User: The target is a predicted nucleotidyltransferase from the Terrabacteria group.

Target sequence: MKENQDRNIQNVYRQIVEISKKYQVKKVVLFGSRARGTNMPKSDIDLAIYGCADFGGLSDSLNEDLWSLLKLDIINMDNKYVSSELVSEIEKDGVVLYEKV

Starting nanobody sequence: QVQLQESGGGLVQPGGSLRLSCAASGFTLSSYHTGWVRQAPGEGREWVSAIRYDGSSIYYADSVKGRFTIARDNVKNTLYLLMDSLKSDDTAVYYCARKNYSRGSRGAGDVYWGQGTQVTVSS

All structures and binding outcomes here are predictions from a modelled interface, not measurements.

The first candidate makes two CDR3 edits, K99N and R106Q. Binder Lys99 hydrogen-bonds to the backbone of target Glu64 and Leu66 and lies against Trp67, while binder Arg106 has no lasting contact. What would you expect against the target?

Model: Expect much weaker binding, likely. The model finds no reliable placement for this binder, so there are no new contacts to read. Asparagine may be too short to replace lysine's bonds, though either edit could contribute. The starting design remains the parent, the running best on which edits are made.

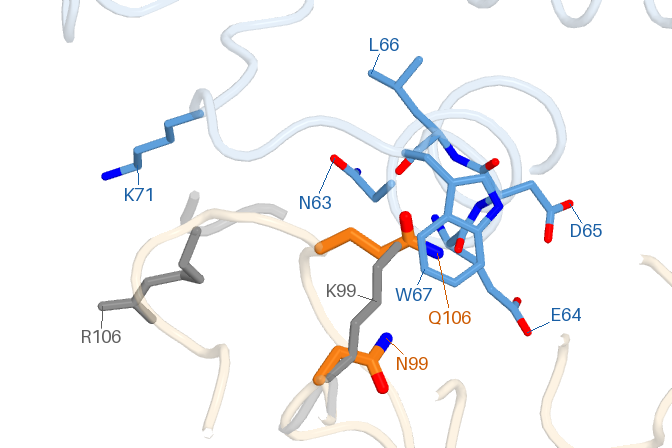
K99N and R106Q are laid onto the parent's pose near target Glu64, Trp67 and Lys71, with old side chains gray, new ones orange and target residues blue. Only one of the repeated predictions is pictured each time, with dashes for its possible hydrogen bonds; only those that persist from model to model count as bonds in the text.

User: Binder Thr34 in CDR1 grazes target Trp67, and binder Ala50 in CDR2 rests against it. Is the T34V, A50I candidate a weaker or stronger partner?

Model: Far weaker, it appears from the prediction, and its bound arrangement is uncertain. A branched isoleucine may crowd the tryptophan where alanine's methyl fits, but its effect cannot be separated from that of T34V.

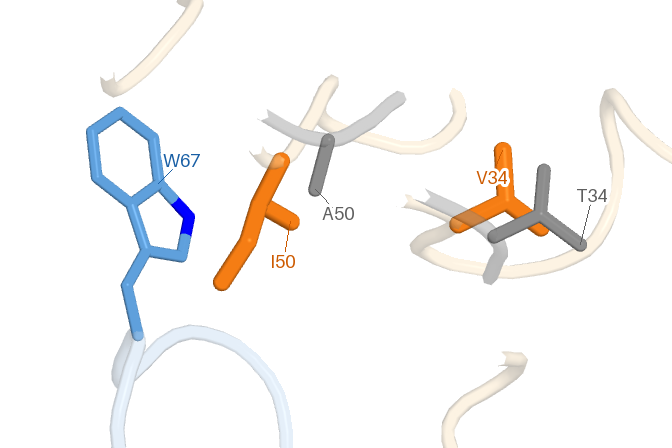
T34V and A50I are shown with target Trp67.

User: Binder His33 in CDR1 hydrogen-bonds to target Glu64 and touches Trp67; binder Ser105 in CDR3 has no regular partner. If we introduce H33Y and S105N, should we expect improvement?

Model: No, expect a decline. No dependable complex emerges. Perhaps the larger tyrosine fits poorly beside those target residues, although S105N could also matter.

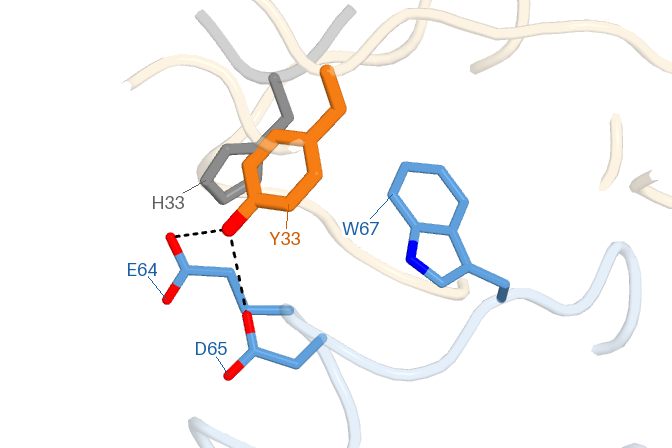
H33Y is shown with target Glu64, Asp65 and Trp67.

User: What would you expect from K99S with G107V? They replace the binder's backbone-bonding Lys99 and its Gly107, a CDR3 residue without a stable contact.

Model: Expect weaker binding, likely. The binder's placement is unresolved. Serine lacks lysine's reach and charge, a plausible cause, though this pair alone cannot assign blame.

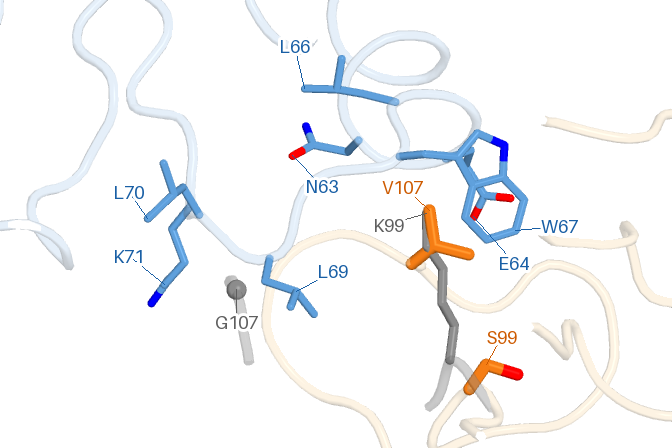
K99S and G107V are shown with target Glu64, Leu66, Trp67 and Lys71.

User: Is G107V alone, replacing that same unengaged glycine, a weaker or stronger partner?

Model: Apparently neither: predicted binding is about the same. Binder Val107 now meets target Lys71, without evident benefit, and the parent stays. This points to K99S as the likely problem in the previous pair.

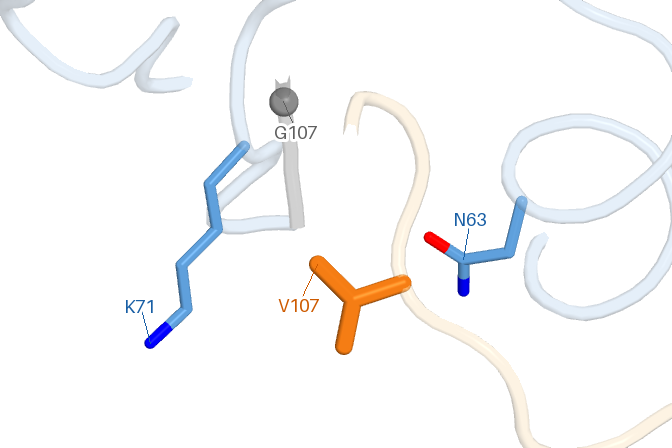
G107V is shown near target Asn63 and Lys71, with the parent laid onto the candidate's pose.

User: If we introduce K99Y, putting a ring where the binder's lysine meets target Trp67 and the nearby backbone, should the binder improve?

Model: No, expect a decline. The model cannot settle on a bound arrangement. This single edit isolates position 99, and suggests that an aromatic neighbour for the tryptophan cannot replace an ammonium group donating hydrogen bonds to backbone carbonyls.

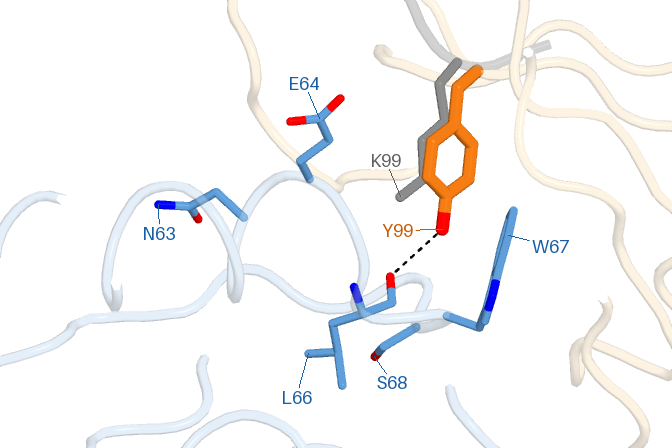
K99Y is shown with target Glu64, Leu66 and Trp67.

User: What would you expect from K99F with R103K? Binder Lys99 has those same contacts, while binder Arg103 in CDR3 holds none consistently.

Model: Expect much weaker binding, again without a trustworthy pose. Phenylalanine's side chain cannot donate the lysine's hydrogen bonds, which probably matters more than the conservative R103K, though that edit is not isolated.

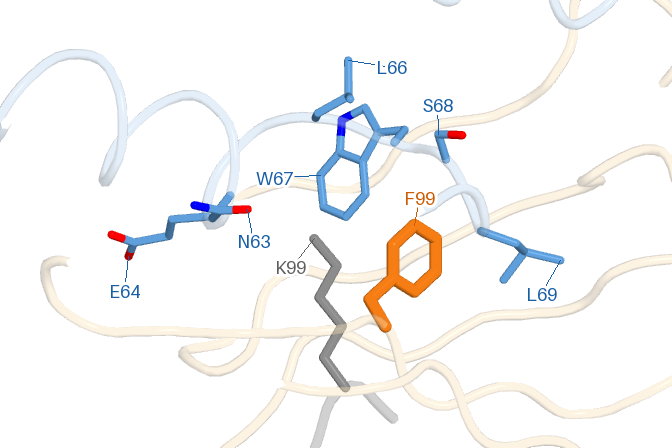
K99F is shown with target Glu64, Leu66 and Trp67.

User: Neither Ser105 nor Gly107 of the binder steadily engages the target. Is the S105G, G107V candidate weaker or stronger?

Model: Stronger, the prediction suggests, and it becomes the parent. Binder Val107 leans on target Lys71, while Gly105 has no persistent partner. Binder Arg45 gains a backbone-to-backbone hydrogen bond with target Arg7, binder Trp47 bonds to the backbone of target Ser68, and binder Ala108 meets target Asn63. Since G107V alone changes little, S105G seems to matter, by itself or with the valine. Glycine's flexibility may let the loop seat better.

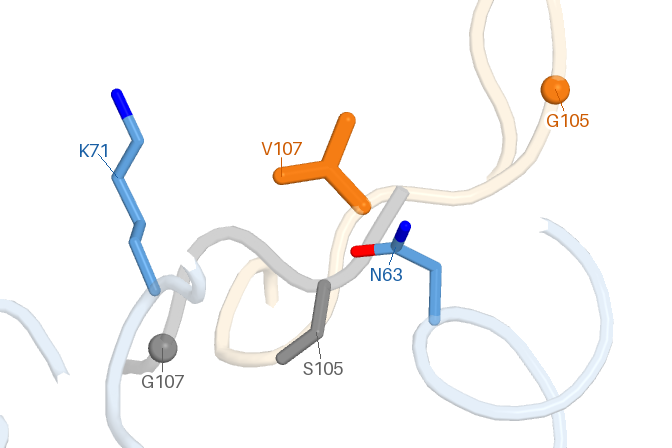
S105G and G107V are shown near target Asn63 and Lys71, with the earlier binder laid onto the candidate's pose.

User: Binder Ala108 in CDR3 bonds through its backbone to target Asn63 and nestles against Asn63 and Leu72. Should we expect A108M to improve things?

Model: No, expect a decline. Met108 keeps no steady contact and the binder shifts. Its Glu43 and Arg45 lose their bonds to target Arg7, although Glu43 gains one to target Asn4. Methionine is probably too large for this spot, and the parent keeps alanine.

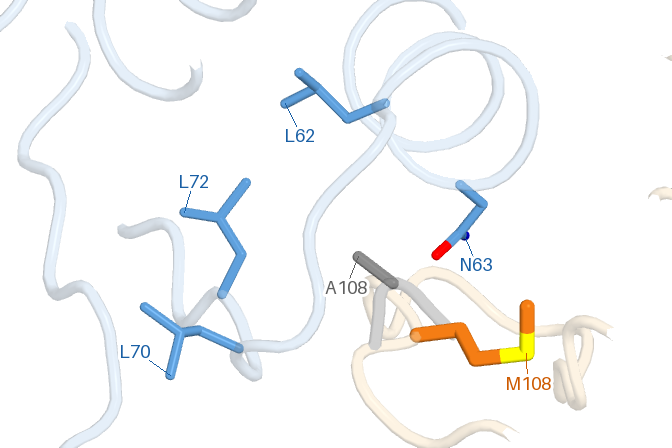
A108M is shown with target Leu62, Asn63, Leu70 and Leu72.

User: In CDR3, binder Val107 touches target Lys71, and binder Val111 touches target Leu69. What would you expect from V107T with V111Q?

Model: Expect weaker binding, likely. Thr107 keeps its contact and adds a backbone hydrogen bond to target Asn63, but Gln111 only skims target Leu69. The contacts recently gained by binder Arg45, Trp47 and Ala108 disappear. Making both valines polar may loosen the loop's fit, with neither edit singled out.

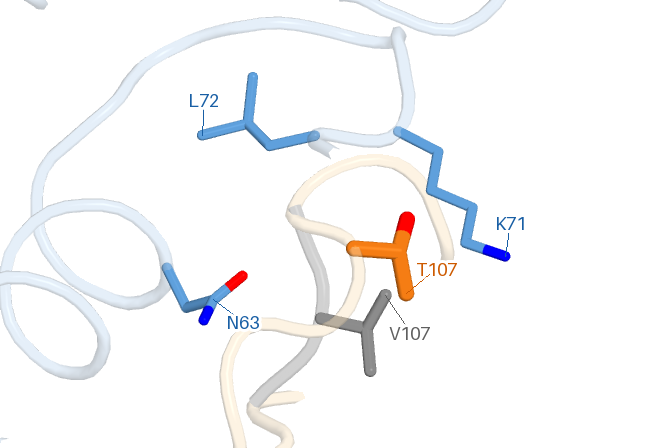
V107T is shown with target Asn63, Lys71 and Leu72.

User: Binder His33 bonds to target Glu64 and presses against it and Trp67. Is the H33S candidate a weaker or stronger partner?

Model: Stronger, it appears in the model, so H33S joins the parent. Ser33 keeps the hydrogen bond, and the pose shifts: binder Arg52 and Tyr53 now touch target Glu64, and binder Tyr101 bonds to it. The framework's contacts with target Arg7 are lost, including a potentially repulsive one from binder Arg38. A smaller donor seems to let neighbouring residues close around the glutamate.

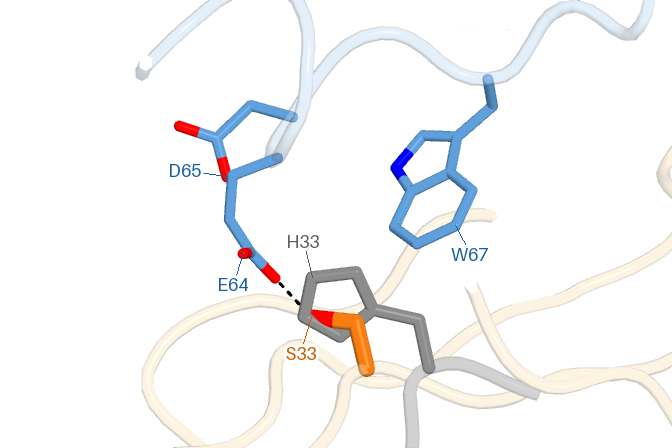
H33S is shown with target Glu64, Asp65 and Trp67.

User: Binder Lys99 now bonds to the backbone of target Asn63, Glu64 and Leu66 while lying along Trp67. If we introduce K99M, should we expect improvement?

Model: No, expect a steep decline. Met99 keeps the tryptophan contact but loses the backbone bonds. In a shifted pose, binder Ser33 and Tyr101 stop bonding to target Glu64, although binder Arg52 gains a salt bridge to it. Methionine roughly mimics lysine's nonpolar stem, so the charged tip is probably what is missing.

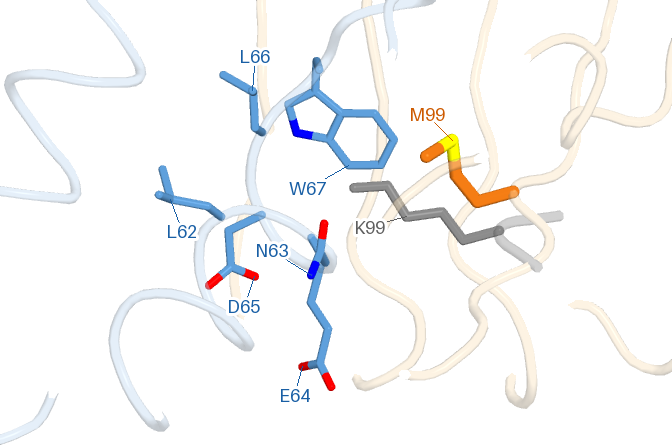
K99M is shown with target Asn63, Glu64, Leu66 and Trp67.

User: Binder Arg106 now sits against target Lys71, bringing two positive charges together. What would you expect from R106N?

Model: Expect roughly unchanged binding, so the parent keeps arginine. Asn106 just brushes target Leu72 and Asp73. Binder Val107 loses its backbone bond and packing with target Leu72, and binder Tyr101 loses its bond to target Glu64. Those losses may cancel any relief from repulsion.

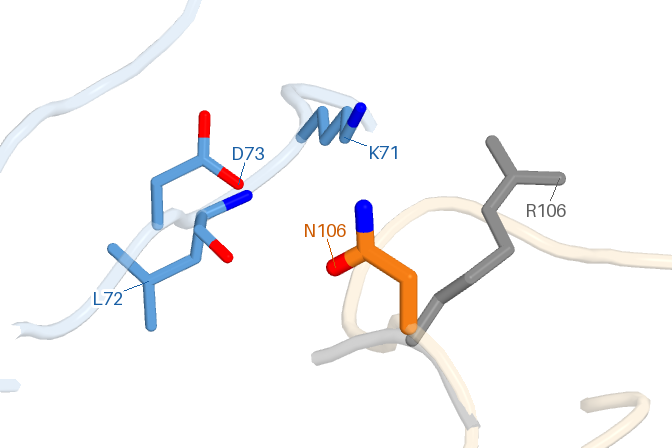
R106N is shown with target Lys71, Leu72 and Asp73.

User: Binder Ser33 hydrogen-bonds to the acidic target Glu64. Is the S33K candidate weaker or stronger?

Model: Far weaker, by the prediction. Lys33 touches the glutamate but bonds to its backbone instead of forming a salt bridge. The binder moves, separating its Ala50 from target Trp67 and breaking the bonds from its Tyr59 and Lys99 to target Asn11 and Asn63. As the histidine and tyrosine variants also suggest, space here seems limited, even for a complementary charge.

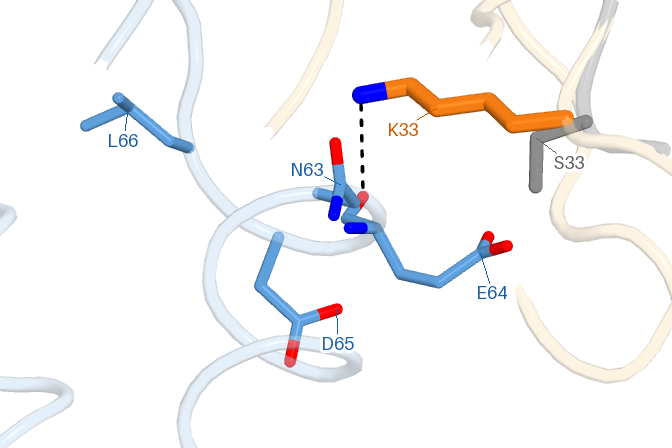
S33K is shown near target Asn63, Glu64 and Asp65, with the parent laid onto the candidate's pose.

User: In CDR3, binder Tyr101 bonds to and rests on target Glu64, while binder Gly109 lightly contacts target Ser68, Leu69 and Leu70. Should Y101M with G109T improve the binder?

Model: No, expect a decline. Thr109 sits more closely against the two leucines, but Met101 has no lasting contact, and binder Val107 loses its hold on target Leu72. Threonine may distort the loop, or methionine may suit it poorly; the pair leaves this open.

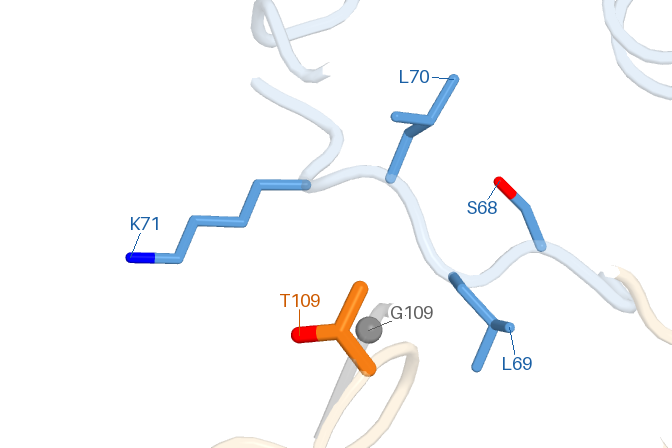
G109T is shown with target Ser68, Leu69, Leu70 and Lys71.

User: What would you expect from Y101P with A108G? Binder Tyr101 engages target Glu64 as before, and the backbone of binder Ala108 bonds to target Asn63.

Model: Expect stronger binding, probably, and both edits are kept. Pro101 only grazes target Asn63, Gly108 retains the backbone bond, and binder Ser102 now settles against that asparagine. Binder Trp47 gains a bond to the backbone of target Ser68, while binder Arg52 and Val111 lose packing against target Glu64 and Leu69, respectively. Rigid proline and flexible glycine may together reshape the loop, though neither earns separate credit. The tyrosine's hydrogen bond appears dispensable in this setting.

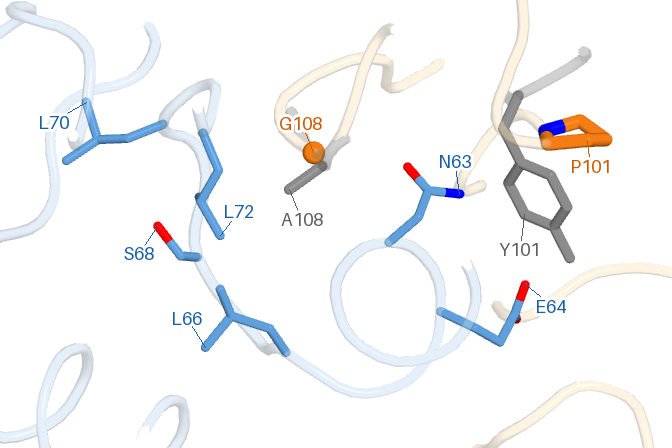
Y101P and A108G are shown with target Asn63, Glu64, Ser68 and Leu72.

User: Which design is best overall?

Model: That last candidate, carrying H33S, Y101P, S105G, G107V and A108G. It is predicted to bind far better than the start, with a confidently modelled interface.

Its sequence: QVQLQESGGGLVQPGGSLRLSCAASGFTLSSYSTGWVRQAPGEGREWVSAIRYDGSSIYYADSVKGRFTIARDNVKNTLYLLMDSLKSDDTAVYYCARKNPSRGGRVGGDVYWGQGTQVTVSS

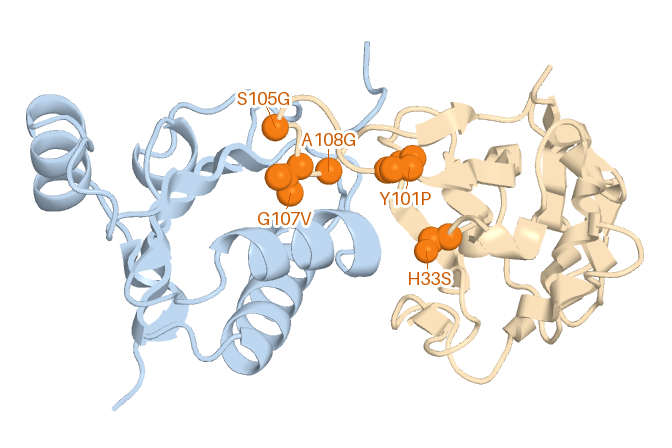
The whole final complex shows the target in pale blue, the binder in pale orange and side chains that differ from the start as orange spheres.

User: What does this target want from a binder?

Model: The predictions favor a close fit around the target's helix end and adjoining loop, from Asn63 to Leu69. Binder Lys99 is central, its long stem lying along target Trp67 and its charged tip bonding to the backbone of Asn63, Glu64 and Leu66. Binder Trp47, Tyr59 and the small Ala50 also surround that tryptophan, while the binder's hydrophobic Val37, Trp47 and Trp113 cover target Leu69.

On the polar side, they favor a small donor, serine, at binder position 33 facing target Glu64. Binder Arg52 pairs with target Asp65 and binder Tyr59 bonds to target Asn11, though no edit probes either. In CDR3, the favored combination is glycine at 105 and 108, proline at 101 and valine at 107, which reaches target Leu62, Leu72 and Ile74 and pairs its backbone with Leu72.

The predictions argue against replacing binder Lys99 or putting long side chains at 33 or 108. Less certainly, because the edits come in pairs, they also disfavor bulk at 50 or 109 and polar replacements for the valines at 107 and 111.